Design review of a minibinder against Cmr5

The target is the CRISPR type III-B/RAMP module-associated protein Cmr5, from Thermoprotei.

Target sequence: MSEKFLSVKEILHEIDKLLDKEATIITRALSEIDDPLYRATLTDILSCIYTNKSQLAGLKAVYLMGAPKPSKEDKERYTKALAQSVKYFREATRLLKKLAEIEGEPRIKRYIDIMVDLWSHSVKVGRKAARKR

Starting binder sequence: SLSKVLKYIKSNPKYSKIYKKLISSKSKAEKLKVVLKYSNEIFKDAIEKIEKGEFTNEEAEETLEDYEIVVALLEEILN

Here is the predicted structure of the unmutated complex.
């Protein structure tokens, strides 16, 4: 058994834990800080953390369905991972909308709305495909 | 005086680029942006290697160490 192959699942878990630590630190700082520039920077960082968590959850889903013979439990974990990916992406975009309001950048809000619609559509298609499998 | 994490990255050639950017930053907001950019680079590199199936145990340990540096830097800046 190669240690390299057994470590992928553990690595994804450890990265997810470290992203949680980052999110906790930033969220606590947001509860304590009133400076608008500082808050805009922290909000931007938190949005990036949730974007990365969304991508990580998507990668977990890919690995679960890429197995040669996915179990029923693997398929359930796939659906859960995909749902988490959507949840984190929506949180990230909610934070970006907040940032756009703070900075007065309506064009950024428009791009965010487009991205949310595209992502939500992709998830609906993915859920339909998973149910039919 | 320099904190433990700043002393560590100052003395380690692997982290010299982020150290230089951090000490040249005039505000906490600029320092946070430097750390954020670095965190995103770590993430992007790790995901790319995982997708290619090229991620060794040594590379995994390096990635986790880099993330621990990010966490420590955030704590230092926001502390």
């Amino acid at each position: 058994m190669s240690e390299k192959f057994l470590s992928v699942k553990e690595i994804l878990h450890e990265i997810d834990k470290l992203l949680d630590k980052e999110a906790t630190i930033i969220t606590r700082a947001l509860s304590e800080i009133d400076d608008p520039l500082y808050r805009a920077t922290l909000t931007d960082i938190l949005s990036c953390i949730y974007t990365n968590k969304s991508q990580l959850a998507g990668l977990k889903a890919v690995y679960l369905m890429g197995a040669p013979k996915p179990s029923k439990e693997d398929k359930e974990r796939y659906t859960k991972a995909l749902a988490q990916s959507v949840k984190y992406f929506r949180e990230a975009t909610r934070l970006l909308k907040k940032l756009a309001e703070i900075e007065g950048e309506p064009r950024i809000k428009r791009y965010i709305d487009i991205m949310v619609d595209l992502w939500s559509h992709s998830v609906k298609v993915g859920r339909k495909a998973a149910r039919k499998r | 005086s320099l904190s433990k994490v700043l002393k560590y990255i100052k003395s380690n050639p692997k982290y010299s680029k982020i150290y230089k950017k951090l000490i040249s930053s005039k505000s906490k907001a600029e320092k946070l942006k430097v750390v954020l950019k670095y965190s995103n680079e770590i993430f992007k590199d790790a995901i790319e290697k995982i997708e290619k199936g090229e991620f060794t145990n040594e590379e995994a340990e390096e990635t986790l160490e880099d993330y621990e540096i990010v966490v420590a830097l955030l704590e230092e800046i926001l502390n």

All structures here are computed, and the effect of each sequence change is inferred from those predictions rather than measured.

The first mutant combines Ile47Asn and Asn57Ser, which seem to strongly disfavor predicted complex formation relative to the starting design. Originally, Ile47 on the binder's third helix rests against target Leu59, and Asn57 on its fourth helix hydrogen bonds to target Ser7. The mutant has no reliable pose, so neither replacement can be singled out. The starting sequence remains the working design.

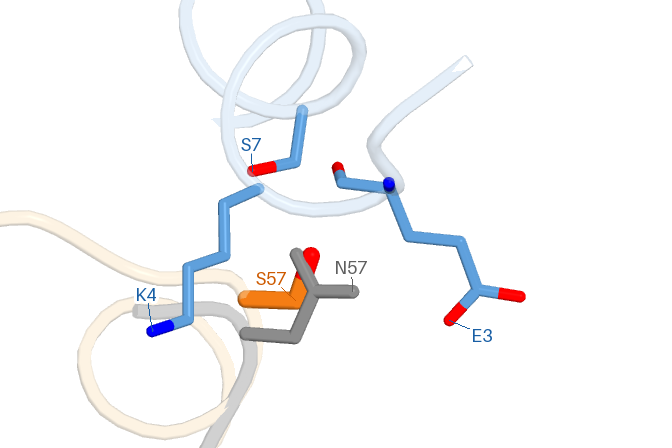
Asn57Ser is laid onto the earlier pose near target Glu3, Lys4 and Ser7, with the old side chain gray, the new one orange and the target's residues blue. The close-ups each come from a single predicted structure, whose polar contacts are dashed; a bond that most other predictions lack is treated as absent in the text.

Flag on Ile50Tyr: a predicted loss of affinity. Ile50, on the third helix, touches target Leu59 and Tyr63 and makes a backbone hydrogen bond to the latter. Tyrosine keeps Leu59 and reaches target Val8 and Leu12, but loses Tyr63. The bulky ring may suit this nonpolar patch less well than a compact branched chain, and Ile50 stays.

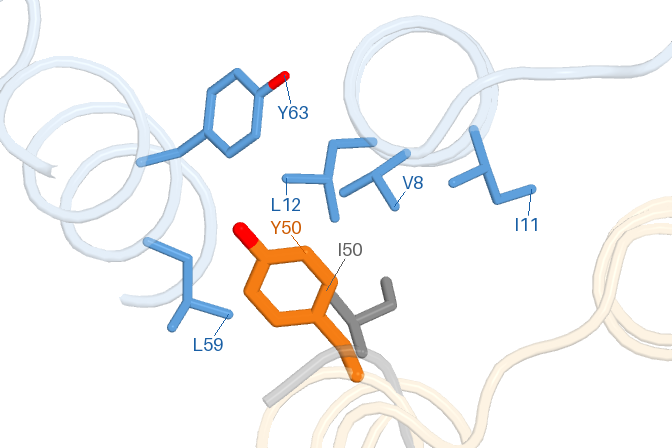
Ile50Tyr is shown with target Val8, Ile11, Leu12, Leu59 and Tyr63.

With Leu74Ile in place, the binder is predicted to underperform the working design. Both side chains meet target Glu22 and Ile25 from the fourth helix. Elsewhere, binder Val71 gains target Lys21 while binder Ile50 loses target Leu59. Branching closer to the backbone may shift how the helix sits, though the local contacts do not explain the loss. Leu74 is retained.

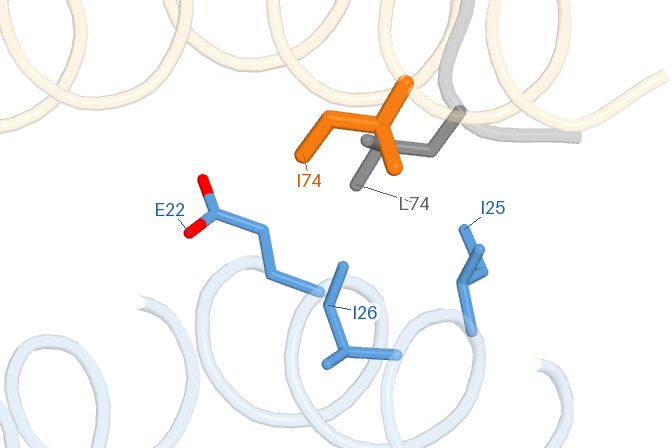
Leu74Ile is shown with target Glu22, Ile25 and Ile26.

Relative to the working design, Phe43Asn appears to weigh heavily against complex formation in the prediction. Phe43 extends from the third helix to target Ile15, Asn52, Gln55 and Leu56, whereas the mutant cannot be placed with confidence. In this sequence, a small amide apparently cannot make up for the ring's nonpolar surface.

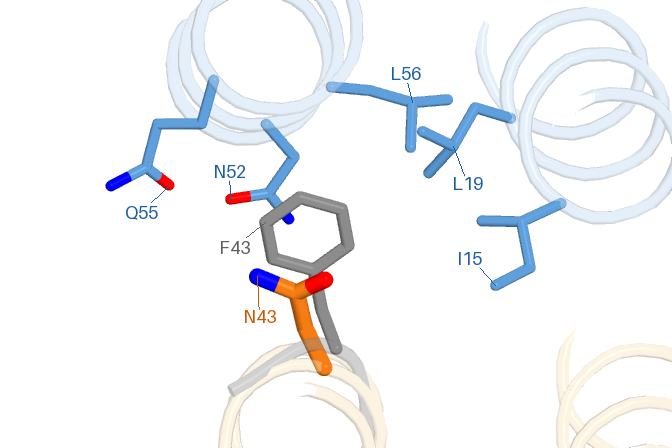
Phe43Asn is laid onto the earlier pose among target Ile15, Leu19, Asn52, Gln55 and Leu56.

Phe43Ser is flagged for a large predicted drop in affinity. Serine is smaller still, and again no dependable pose emerges to show what replaces the ring's contacts. The starting sequence seems to rely on Phe43, and it remains the working design.

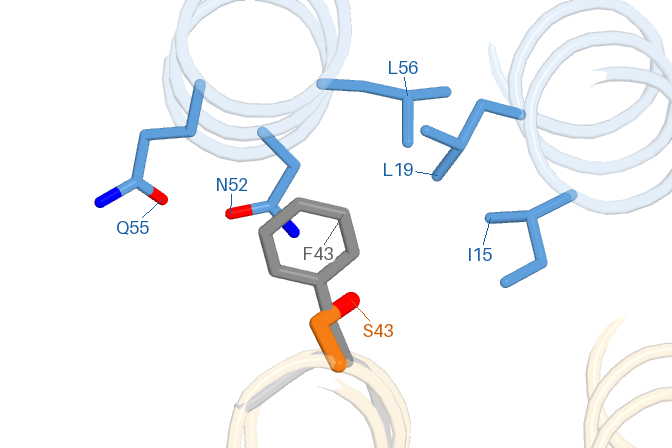
Phe43Ser is laid onto the earlier pose among target Ile15, Leu19, Asn52, Gln55 and Leu56.

Carrying Phe55Leu, the binder is expected to outperform the working design. Position 55 lies in the loop between the third and fourth helices and touches target Ile11 with either side chain, while binder Val71 picks up target Lys21. Leucine may preserve the hydrophobic contact while letting the helices settle more easily. Leu55 enters the working design.

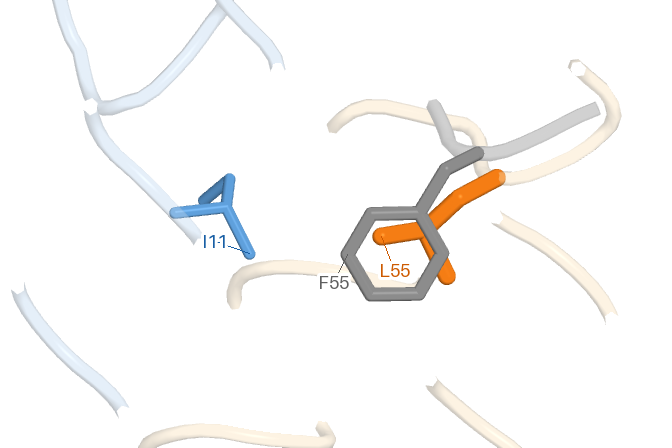
Phe55Leu is shown with target Ile11.

Against this new working design, Glu68Phe seems to sharply disfavor the modelled complex. Both residues lie against target Leu18 from the fourth helix, but binder Leu32, Tyr67 and Leu78 lose target Thr41, Leu19 and Leu42, respectively. A ring next to leucine is chemically reasonable, yet these scattered losses suggest that it disturbs the wider fit. Glu68 stays.

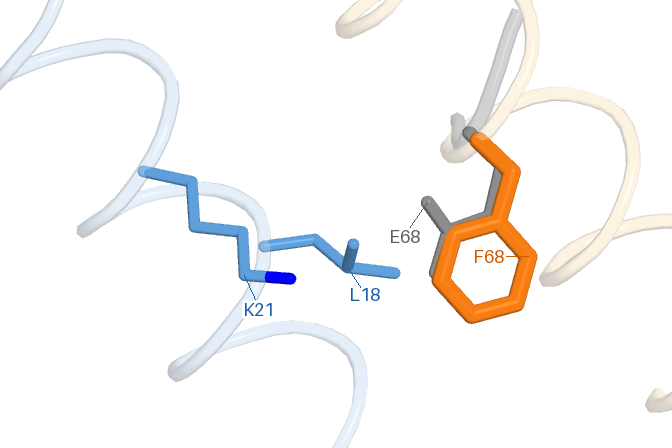
Glu68Phe is shown with target Leu18 and Lys21.

Flag on Leu74Tyr: a predicted gain in affinity. Tyrosine keeps target Glu22 and exchanges Ile25 for Ile26 and Ile45, so its longer reach plausibly fills a hydrophobic space between target helices. Binder Ala29 gains target Tyr38 as binder Leu32 loses it. The hydrogen bond from binder Ser39 to target Glu22 also goes, as does binder Phe43's contact with target Leu56. Tyr74 is carried forward.

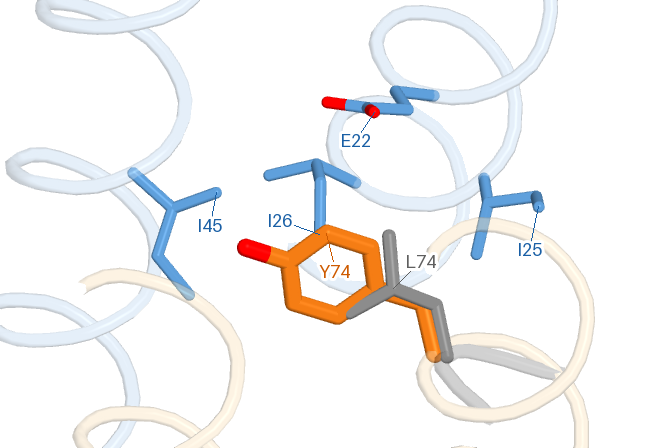
Leu74Tyr is shown with target Glu22, Ile25, Ile26 and Ile45.

With Phe43Asn and Tyr74Leu together, the binder is predicted to roughly match the working design. Asn43 gives up target Ile15 but hydrogen bonds to target Asn52 and Gln55, while Leu74 trades target Ile45 for Ile25. Binder Ile47 moves from target Leu59 to Gln55, and binder Ile50 gains target Val8. This mutant differs from the earlier Phe43Asn mutant only by Leu55, so tolerance of a polar residue at 43 appears to depend on the surrounding sequence. The working design keeps Phe43 and Tyr74.

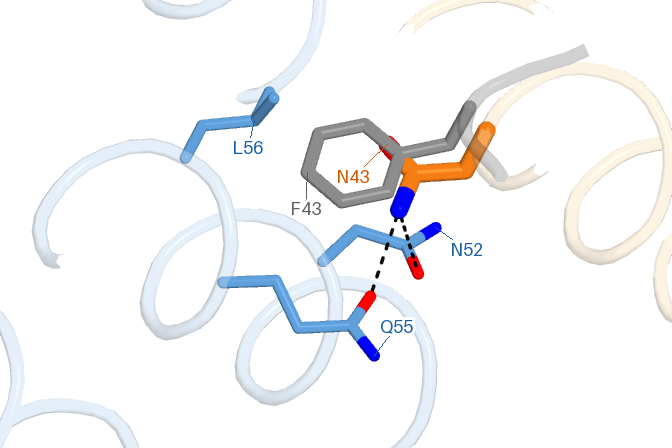
Phe43Asn is shown with target Asn52, Gln55 and Leu56, with the old binder laid onto the new pose.

Relative to the working design, Glu75Asp seems to leave predicted complex formation unaffected. Glu75, late in the fourth helix, leans on target Ile25, which the shorter aspartate only grazes. Binder Leu32 meanwhile regains target Tyr38. The Ile25 contact may contribute little, and Glu75 is kept.

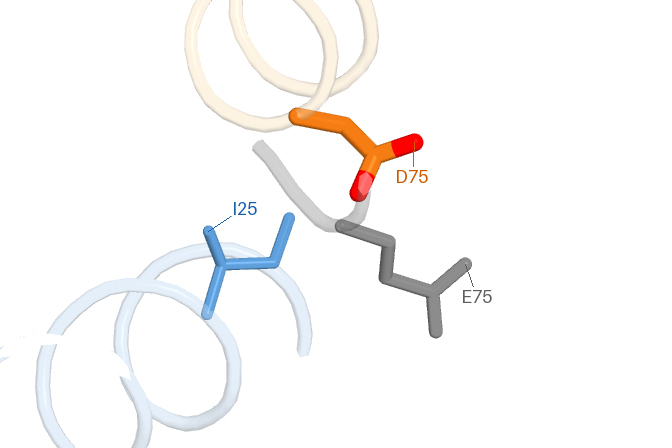
Glu75Asp is shown with target Ile25.

The pair Leu32Glu and Ile47Glu draws a flag for a large predicted loss of affinity. On the third helix, Leu32 covers target Thr41 and Ile45, and Ile47 meets target Leu59. The mutant yields no trustworthy pose. Burying carboxylates against largely nonpolar surfaces is a likely cost, but it cannot be assigned to either position, and neither replacement is kept.

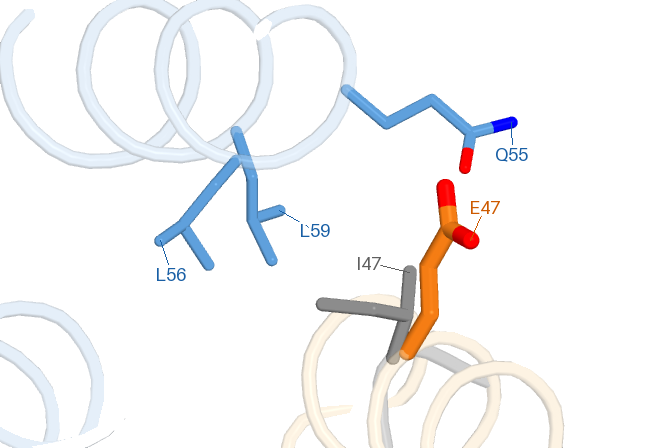
Ile47Glu is laid onto the earlier pose near target Gln55, Leu56 and Leu59.

With Ile47Ser and Leu78Met in place, the binder comes out about level with the working design in the prediction. Serine hardly reaches target Leu59, while methionine, at the end of the fourth helix, preserves leucine's contacts with target Ala29 and Leu42. Binder Phe43 shifts from target Ile15 to Leu56, and binder Ile50 from target Leu59 to Leu12. Such repacking may offset the smaller residue at 47. The working design is unchanged.

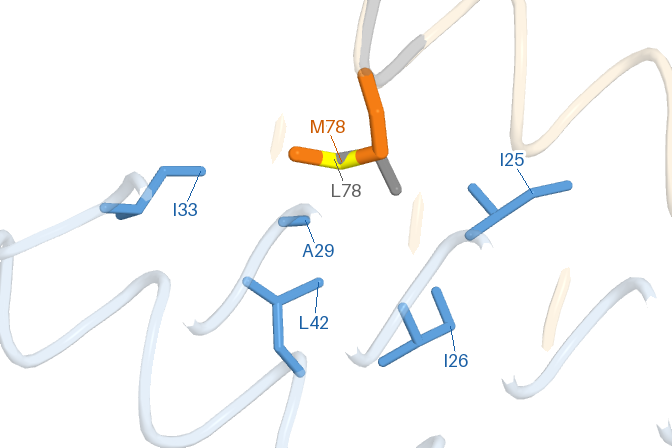
Leu78Met is shown with target Ile25, Ile26, Ala29, Ile33 and Leu42.

Asn40Leu appears to make little difference to the modelled complex relative to the working design. Asn40, on the third helix, began with a hydrogen bond to target Asn52 but now only brushes it and Cys48. Leucine sits more firmly against Cys48, and binder Phe43 regains target Leu56. The added contact brings no evident benefit, so Asn40 stays.

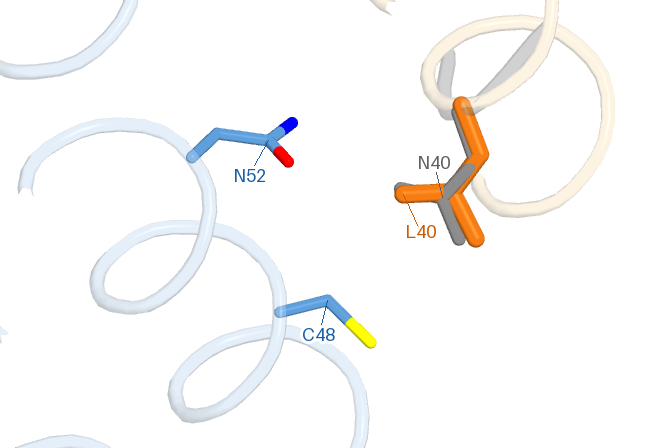
Asn40Leu is shown with target Cys48 and Asn52.

Flag on Phe43Thr with Leu78Ile: a predicted affinity gain. Threonine gives up target Ile15 and Gln55, but hydrogen bonds to Asn52 and touches Leu56. Ile78 keeps target Ala29 and loses Leu42. Binder Ile47 now also reaches target Leu56 and Val125, and binder Ile50 reaches target Val8. Threonine's hydroxyl and methyl groups may suit this mixed polar and nonpolar site while letting the third helix approach more closely. Neither replacement is isolated, and both join the working design.

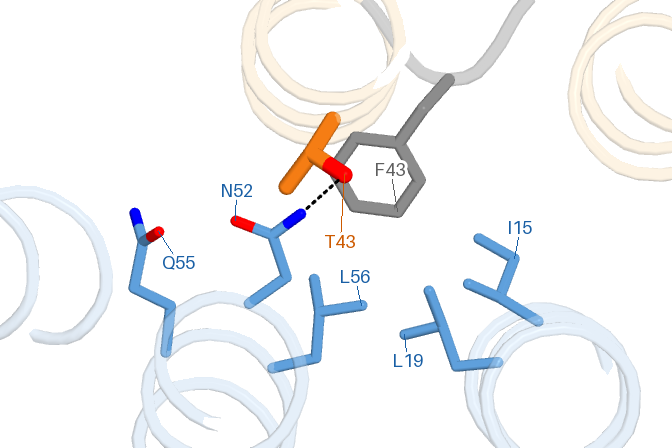
Phe43Thr is shown with target Ile15, Leu19, Asn52, Gln55 and Leu56.

With Glu54Arg, the binder is expected to match the working design. This loop position lies against target Phe5 before and after the replacement. Reversing the charge has little effect, which suggests that the contact uses the side chain's aliphatic stem. Glu54 is retained.

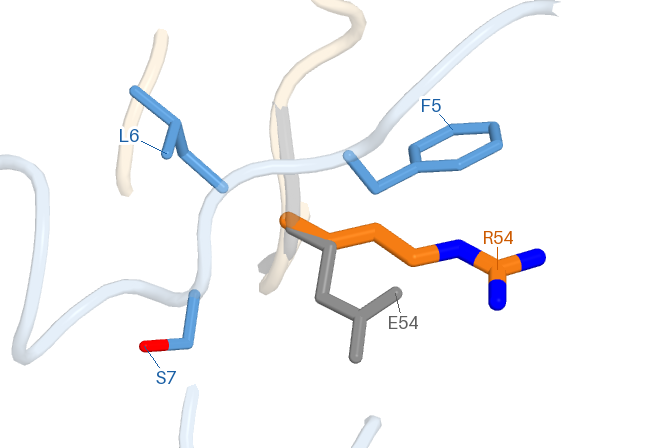
Glu54Arg is shown with target Phe5, Leu6 and Ser7.

Relative to the working design, Glu75Pro seems to disfavor predicted complex formation. Proline still touches target Ile25, but binder Ile47 loses target Leu59. Since aspartate is tolerated here, the likelier cause is strain in the fourth helix, where proline cannot donate a backbone hydrogen bond. Glu75 stays.

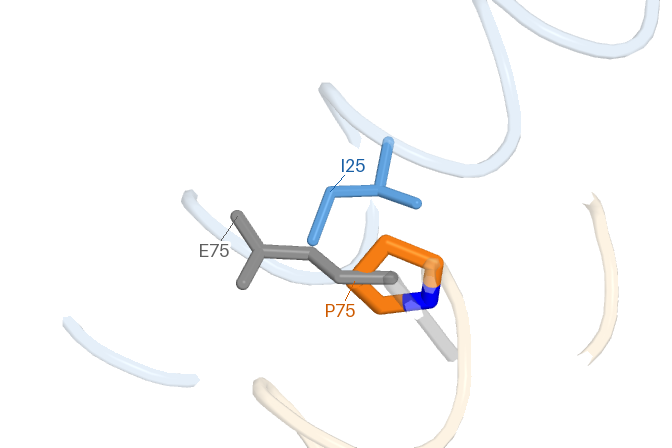
Glu75Pro is shown with target Ile25.

Ile50Leu is flagged for a steep predicted loss of affinity. Ile50 now nestles among target Val8, Leu12 and Leu59, of which leucine retains only Leu59. Binder Glu51 also loses its contacts with target Val125 and Lys128, including the salt bridge to the lysine. Taken with the tyrosine mutant, this suggests that isoleucine's shape matters beyond its hydrophobicity, and it is kept.

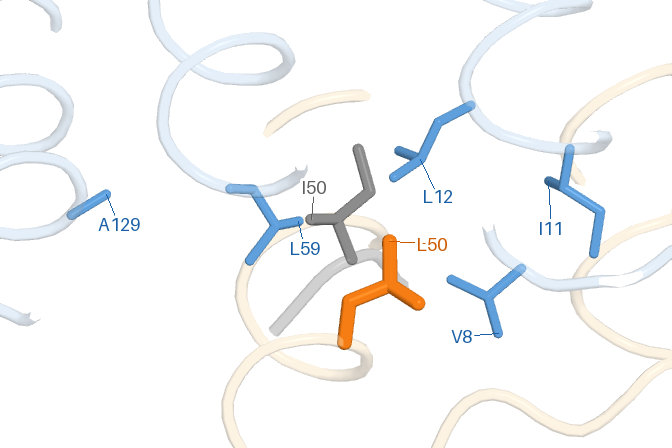
Ile50Leu is shown with target Val8, Ile11, Leu12, Leu59 and Ala129.

With Asn57Arg in place, the binder is predicted to perform about as well as the working design. Asn57 now touches target Lys4 and shares a backbone hydrogen bond with it, whereas arginine lies against target Phe5. The target's N-terminal loop seems to accommodate either arrangement, and Asn57 stays.

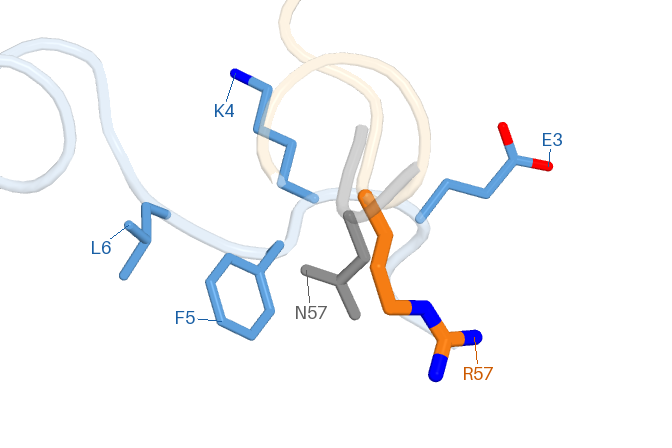
Asn57Arg is shown with target Glu3, Lys4, Phe5 and Leu6.

The best design overall carries Phe43Thr, Phe55Leu, Leu74Tyr and Leu78Ile. It is predicted to bind far better than the starting design, with a confidently modelled interface.

Final binder sequence: SLSKVLKYIKSNPKYSKIYKKLISSKSKAEKLKVVLKYSNEITKDAIEKIEKGELTNEEAEETLEDYEIVVALYEEIIN

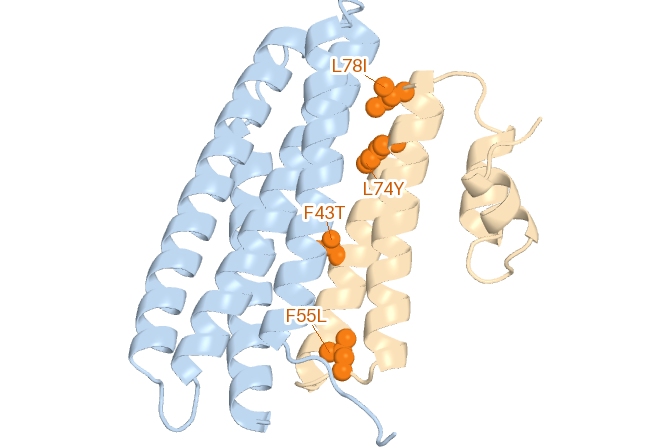
The final complex is shown with the target pale blue, the binder pale orange and the side chains that differ from the start as orange spheres.

For this target, the predictions favor a largely hydrophobic face built from the binder's third and fourth helices. On the third helix, they favor isoleucine at 50 against target Val8, Leu12 and Leu59, with Ile47 beside it and Glu51 paired with target Lys128. Leu32 and Leu36 cover target Ile45. Position 43 can hold threonine or asparagine bonded to target Asn52, though small polar residues there are tolerated only in designs that also carry Leu55.

In the loop, leucine is preferred to phenylalanine at 55, against target Ile11. On the fourth helix, tyrosine is favored at 74, reaching target Ile26 and Ile45, while Leu64, Tyr67 and Val71 line the target's first helix and an aliphatic residue at 78 meets target Ala29. Binder positions 40, 54 and 57 accept the alternatives tried singly, without a predicted gain.

The predictions argue against leucine or tyrosine at 50, phenylalanine at 68, isoleucine at 74 and proline at 75, and against pairing glutamates at 32 and 47 or Asn47 with Ser57. Across this surface they favor side chains whose shape preserves the fit of both helices over those that simply add hydrophobic bulk.